The target is proteasome assembly chaperone 4 from Anoplura.

Target sequence: MDFNKEEIKINPSTIGVYTFTTNVAERQIKFEVLKFKDSIFVWIGEKHMRVFNDLSLSTLFPKTMEPIGTKIMGDQTNLTSSNIANKLSKKLSKPVYVSFNLVDDRLTVAVVNSKLAEEIKNNPQFF

Starting nanobody binder, numbered sequentially along the chain: QVQLVESGGGLVQAGDSLRLSCAASGLIYPAILMGWFRQAPGREREFVASISWEGGASYGTDSVKGRFAISRDNAKNTMYLQMNSLKPEDTAVYYCAALGVDSRGHLRLYWGQGTQVTVSS

All structures and effects described here are computed predictions, with no lab measurement behind them.

## Round 1

Relative to the starting design, Gly56Val/His106Asn/Arg108Pro is predicted to disfavor complex formation. In the binder's CDR3, His106 rests against target Lys37 and hydrogen-bonds to Asp38, while Arg108 forms a salt bridge with that aspartate. Gly56, in CDR2, only grazes target Arg50. The variant cannot be placed reliably, but proline has no charge to offer Asp38 and restricts the backbone, either of which could contribute. The starting sequence remains the working design.

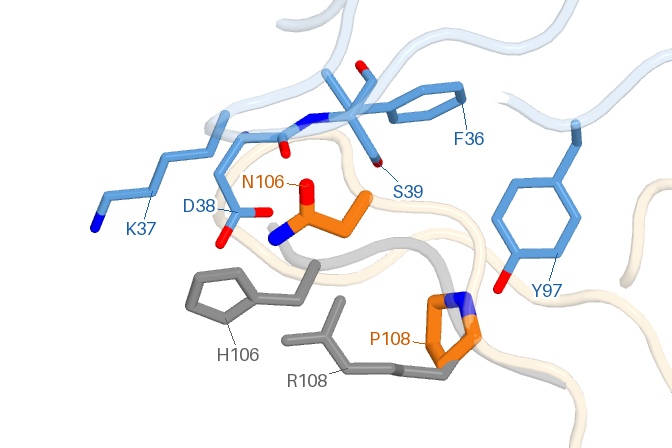
His106Asn and Arg108Pro, overlaid on the earlier pose near target Lys37 and Asp38, with old side chains gray, new ones orange and target residues blue. Here and below, any dashes link polar atoms that lie close in one sampled model; the description keeps to bonds found in a majority of the models.

## Round 2

The Gly105Glu/Leu109Phe variant is predicted to bind more favorably than the working design. The pose shifts, and CDR3 residue 109, which touched only target Ile72 as leucine, now also reaches Leu55 and makes a backbone hydrogen bond to Tyr97. Glu105, like the glycine before it, just brushes target Phe36 and Lys37. Fuller coverage of a hydrophobic patch is a plausible explanation, though neither substitution is tested alone. Both carry forward.

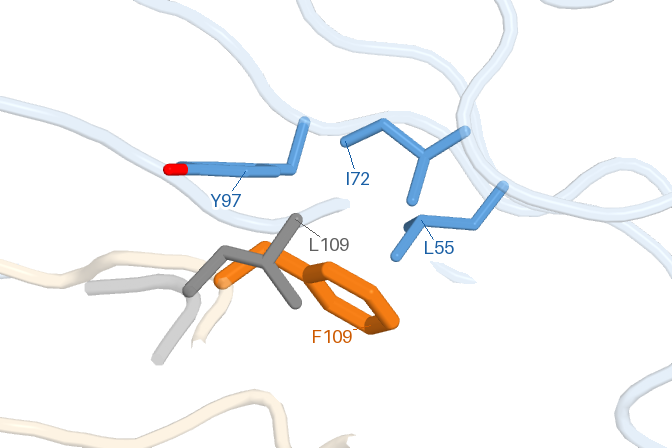
Leu109Phe beside target Leu55, Ile72 and Tyr97.

## Round 3

Consider Tyr29Asp/Leu107Phe: predicted affinity is neither raised nor lowered appreciably. In CDR1, Tyr29 lies against target Ile10 and Ile15, whereas aspartate keeps only a faint touch on Ile10. In CDR3, Phe107 meets the same target aromatics as leucine: Phe36, Phe41 and Tyr97. The pose moves and binder Ser52 loses target Phe52. These changes may be minor or may offset one another, and neither substitution is kept.

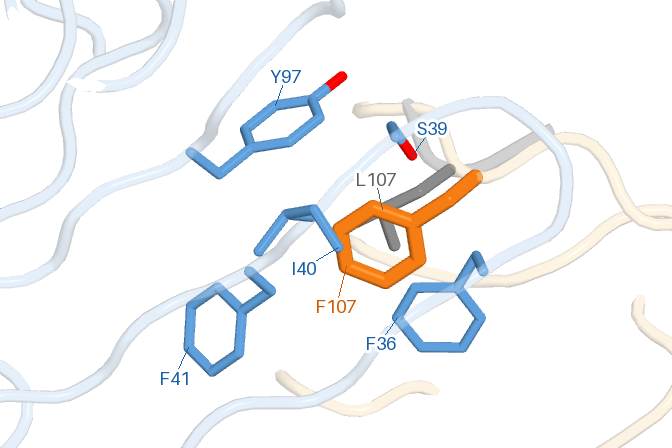
Leu107Phe among target Phe36, Phe41 and Tyr97.

## Round 4

For Gly56Lys/Ser58Asp, the predicted affinity marks a decline from the working design. Ser58, in CDR2, sits against target Phe52 and hydrogen-bonds to its backbone and to Asn53. The variant has no dependable binding geometry. Aspartate cannot donate a hydrogen bond as serine does, and lysine at 56 would bring positive charge near target Arg50, so either could be responsible. Both are dropped.

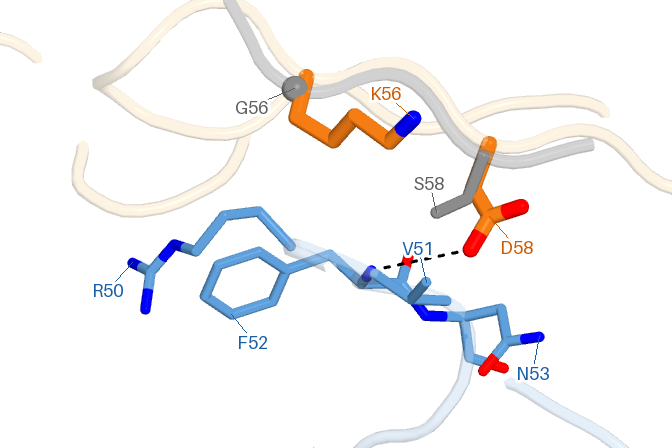
Ser58Asp and Gly56Lys near target Arg50, Val51, Phe52 and Asn53.

## Round 5

Following Ile28Gly/Phe109Tyr, modelled binding is reduced. Ile28, in CDR1, has no consistent target contact, while Phe109 covers target Leu55 and Ile72. No convincing complex emerges for the variant. Tyrosine's hydroxyl may be unwelcome on that nonpolar surface, or glycine may loosen CDR1 by removing a side chain that supports the loop. The working design stands.

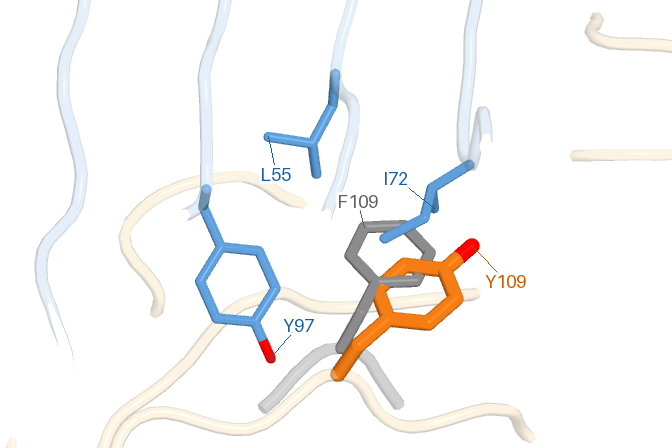
Phe109Tyr next to target Leu55, Ile72 and Tyr97.

## Round 6

Relative to the working design, Tyr29His/Gly56His is predicted to favor complex formation. His29 keeps the tyrosine's contact with target Ile15 and exchanges Ile10 for Ser13. His56 lies against target Arg50, which glycine hardly reached. A mostly neutral imidazole can sit beside arginine without the repulsion expected from lysine, so the added CDR2 contact may help, although its share is unknown. Both histidines are adopted.

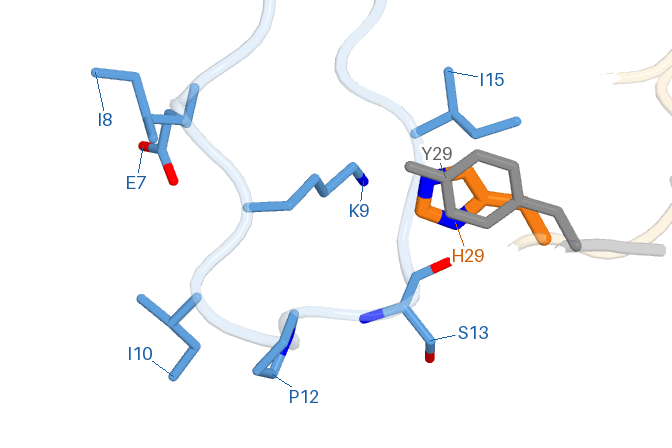
Tyr29His near target Ile10, Ser13 and Ile15.

## Round 7

The Tyr59Phe/Leu99Ile variant is predicted to bind far less favorably than the working design. Tyr59, in CDR2, has only marginal contact with target Asn53, while Leu99, in CDR3, nestles against target Phe41 and Tyr97. The variant finds no trustworthy placement, and the old contacts do not explain so large an effect from such conservative changes. Isoleucine's branching near the backbone might fit poorly, or Tyr59's hydroxyl might matter within the nanobody. Neither is retained.

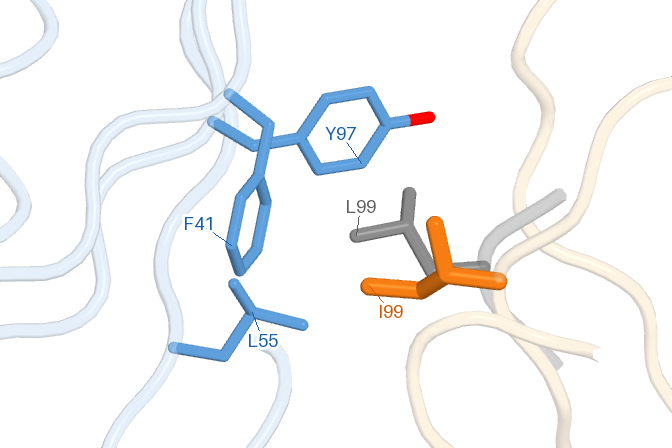
Leu99Ile against target Phe41, Leu55 and Tyr97.

## Round 8

Consider His29Met/Ile32Leu: predicted affinity is raised over the working design. Met29 gives up target Ser13 but stays on Ile15, a suitable partner for a flexible nonpolar chain. Leu32 touches the same target residues as isoleucine: Leu34, Phe36 and Phe41. Elsewhere, binder Trp53 gains contact with target Ile8, and binder Glu105 with Thr14. The benefit may come from CDR1 seating the neighboring loops better. Both substitutions join the working design.

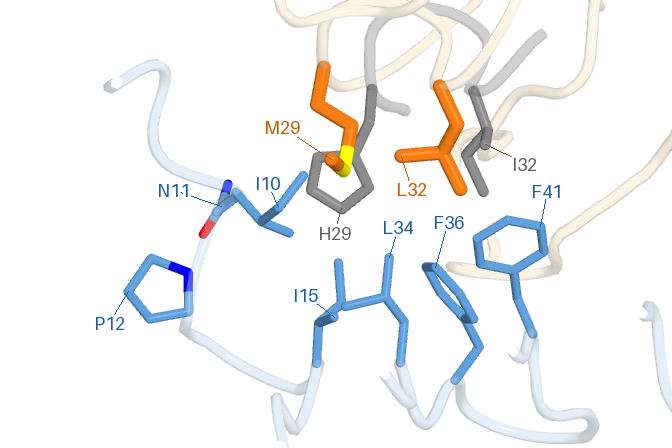
Ile32Leu and His29Met with target Ile15, Leu34, Phe36 and Phe41.

## Round 9

For Leu99Phe/Leu107Ile/Phe109Val, the predicted affinity is an improvement over the working design. Phe99 keeps target Phe41, Leu55 and Tyr97 and adds Phe52. Ile107 stays against target Phe36 and Tyr97, without leucine's backbone hydrogen bond to Tyr97. Val109 holds target Ile72 but lets go of Leu55. One reading is that CDR3's bulk is now better distributed, with the large ring amid the target's aromatics.

The rest of the interface adjusts too. Binder Phe47 picks up target Gly74, Glu54 settles against Arg50, and His56 trades Arg50 for a hydrogen bond to Asn53. Binder Leu32 loses target Leu34, and Ser58 loses its bond to the Phe52 backbone. All three substitutions carry forward.

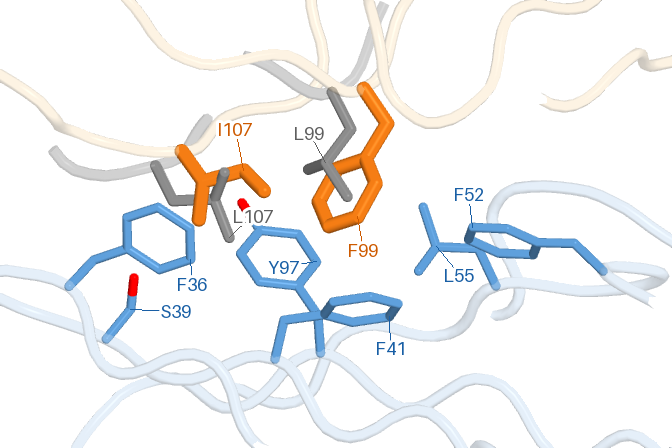
Leu99Phe and Leu107Ile among target Phe36, Phe41, Phe52, Leu55 and Tyr97.

## Round 10

Following Leu33Phe/Ser50Met, modelled binding is greatly reduced. Leu33, in CDR1, fits against target Phe52 and Met73, and Ser50, in CDR2, skims the same methionine. The variant's position on the target is unresolved. Both replacements are larger and face the same patch, so crowding is a reasonable guess. Both are discarded.

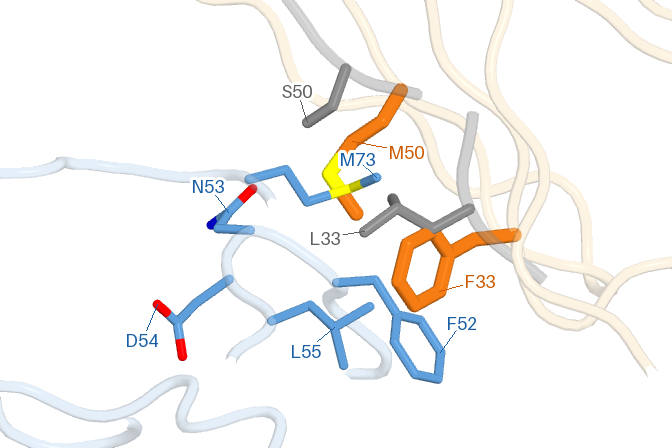
Leu33Phe and Ser50Met near target Phe52 and Met73.

## Round 11

Relative to the working design, His56Gly/Val109Leu is predicted to strongly disfavor complex formation. His56 touches target Val51 and hydrogen-bonds to Asn53, while glycine makes no lasting contact. Leu109 meets target Ile72 just as valine does, and binder Leu32 loses target Phe41. The missing histidine contacts are the most visible explanation, though leucine could also disturb the rearranged CDR3. His56 and Val109 stay.

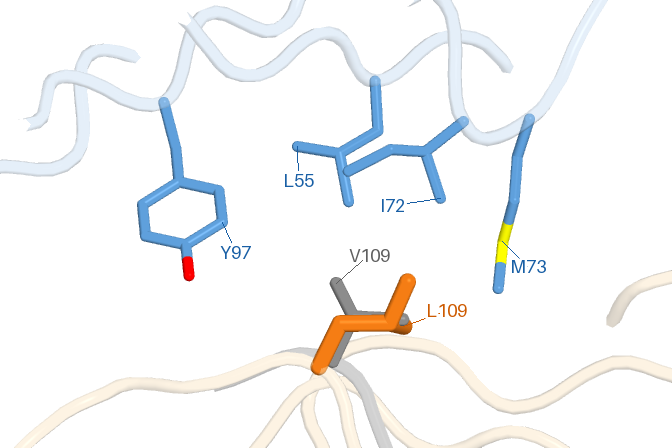
Val109Leu beside target Leu55, Ile72 and Met73.

## Round 12

The Pro30Lys/Ser52Tyr/Glu105Ile variant is expected to bind much less favorably than the working design. Pro30, in CDR1, lightly touches target Ile8, and Ser52, in CDR2, tucks against target Phe52. Glu105 now lies along target Thr14 and Ile15 and hydrogen-bonds to Thr14. No reliable complex is obtained. Isoleucine's side chain cannot make that bond, tyrosine may be too big for serine's space, and losing proline may relax CDR1. None is kept.

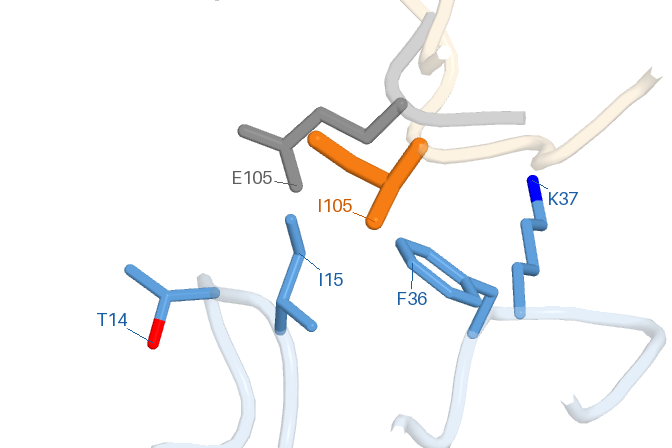
Glu105Ile near target Thr14, Ile15, Phe36 and Lys37.

## Round 13

Consider Leu32Glu/Val101Asp: predicted affinity is sharply lowered. In the working design, Leu32 contacts target Phe3 and Phe41, and Val101, in CDR3, contacts target Phe36. The variant adopts a different pose, with Glu32 against target Phe52 and Asp101 in a salt bridge with target Arg50. Burying carboxylates against phenylalanines is costly, which probably explains the move, and the new salt bridge does not appear to compensate. The working design is unchanged.

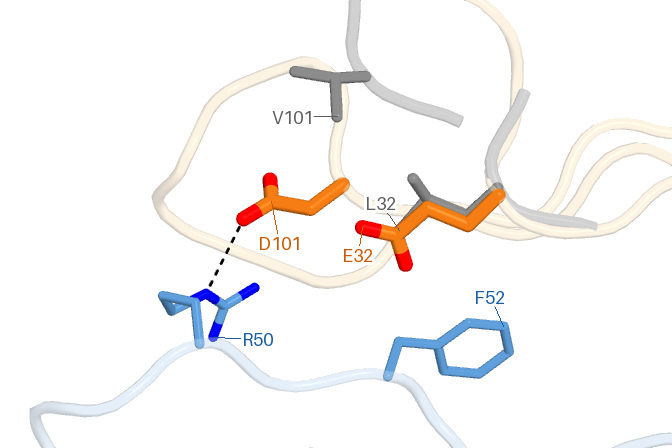
Leu32Glu and Val101Asp near target Arg50 and Phe52, with the old binder overlaid on the new pose.

## Round 14

For Leu33Phe/Glu105Gly/Arg108Tyr, the predicted affinity marks a steep decline from the working design. The variant cannot be positioned with any certainty. It removes the side chains that hydrogen-bond to target Thr14 and form the salt bridge with Asp38, and it again enlarges Leu33 beside target Phe52 and Met73. The recurrence makes Phe33 suspect, but it never appears alone. All three are left behind.

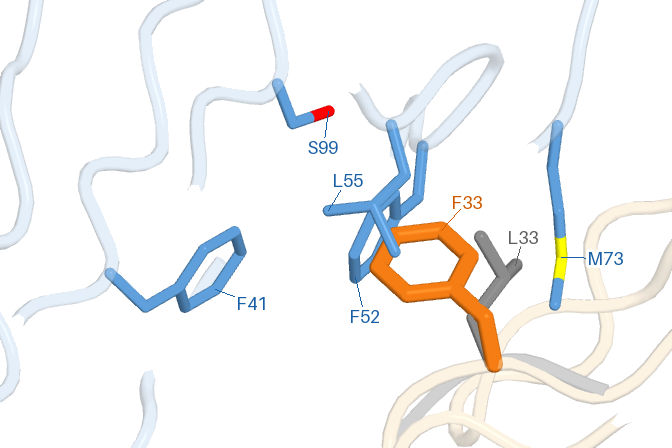
Leu33Phe, overlaid on the earlier pose near target Phe41, Phe52, Leu55 and Met73.

## Round 15

Following Ser52Ile/Phe99His/Arg108Met, modelled binding is much reduced, and no well-defined complex forms. Histidine puts a smaller, polar ring where Phe99 meets target Phe41, Phe52, Leu55 and Tyr97. Methionine lacks the charge Arg108 offers target Asp38, and isoleucine adds bulk where Ser52 already touches target Phe52. Any of these could account for the loss, and none carries forward.

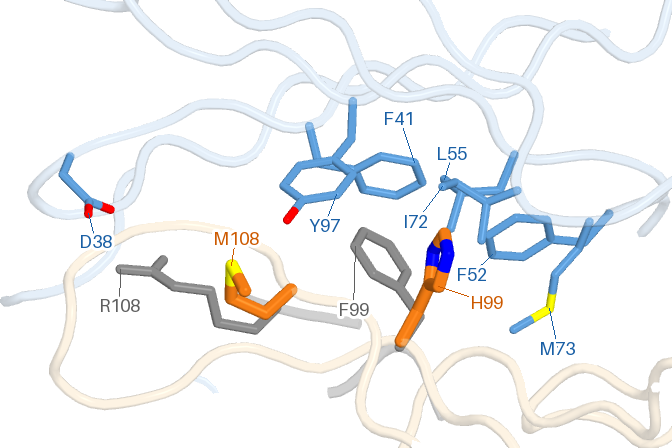
Phe99His and Arg108Met, overlaid on the earlier pose near target Asp38, Phe41, Phe52, Leu55 and Tyr97.

## Round 16

Relative to the working design, Ser52Arg/Glu54Pro is predicted to heavily disfavor complex formation. Glu54, in CDR2, forms salt bridges with target Lys5 and Arg50, which proline cannot do. Arginine replaces the small serine beside target Phe52 with a long, positive chain near that basic patch. The variant yields no credible placement, so lost attraction and crowding remain inferences. Neither substitution is adopted.

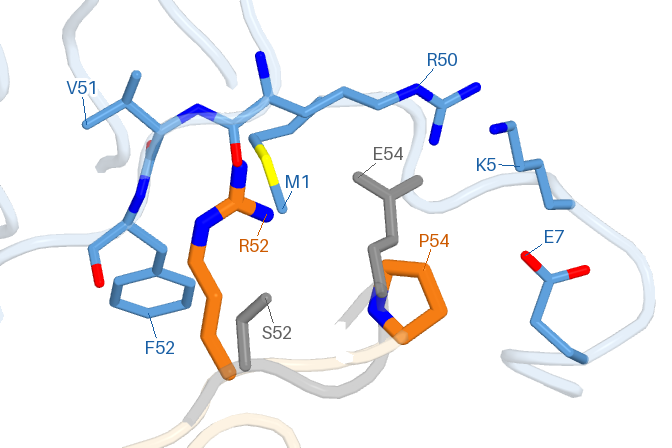
Ser52Arg and Glu54Pro, overlaid on the earlier pose near target Lys5, Arg50 and Phe52.

## The final design and what the target wants

The best design comes from round 9. It carries Tyr29Met/Ile32Leu/Gly56His/Leu99Phe/Gly105Glu/Leu107Ile/Leu109Val and is predicted to bind far better than the start, with a confidently modelled interface.

Final sequence: QVQLVESGGGLVQAGDSLRLSCAASGLIMPALLMGWFRQAPGREREFVASISWEGHASYGTDSVKGRFAISRDNAKNTMYLQMNSLKPEDTAVYYCAAFGVDSREHIRVYWGQGTQVTVSS

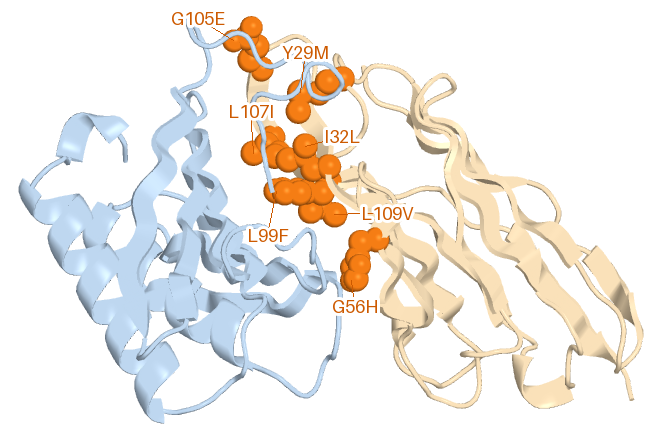
The whole final complex, with the target pale blue, the binder pale orange and side chains that differ from the start as orange spheres.

The predictions favor a nonpolar center, though substitutions always came in groups and individual preferences are inferred. Binder Phe99 sits among target Phe41, Phe52, Leu55 and Tyr97. Around it, aliphatic side chains suit the target: Leu32 on Phe3 and Phe41, Leu33 on Phe52 and Met73, Val101 on Phe36, Ile107 on Phe36 and Tyr97, and Val109 on Ile72. Binder Trp53 covers the target's N-terminal residues and Phe52, while framework Phe37 and Phe47 cover target Met73. Position 29, ending as methionine against target Ile10, seems more tolerant.

Around this center, the predictions favor matched polar partners: binder Glu54 for target Lys5 and Arg50, Arg108 for Asp38, Glu105 for Thr14, and His56 and Ser58 for Asn53.

They argue against charges at binder positions 32 and 101, isoleucine or histidine at 99, tyrosine at 109, extra bulk at 33 or 52, and giving up the charges of Glu54 or Arg108.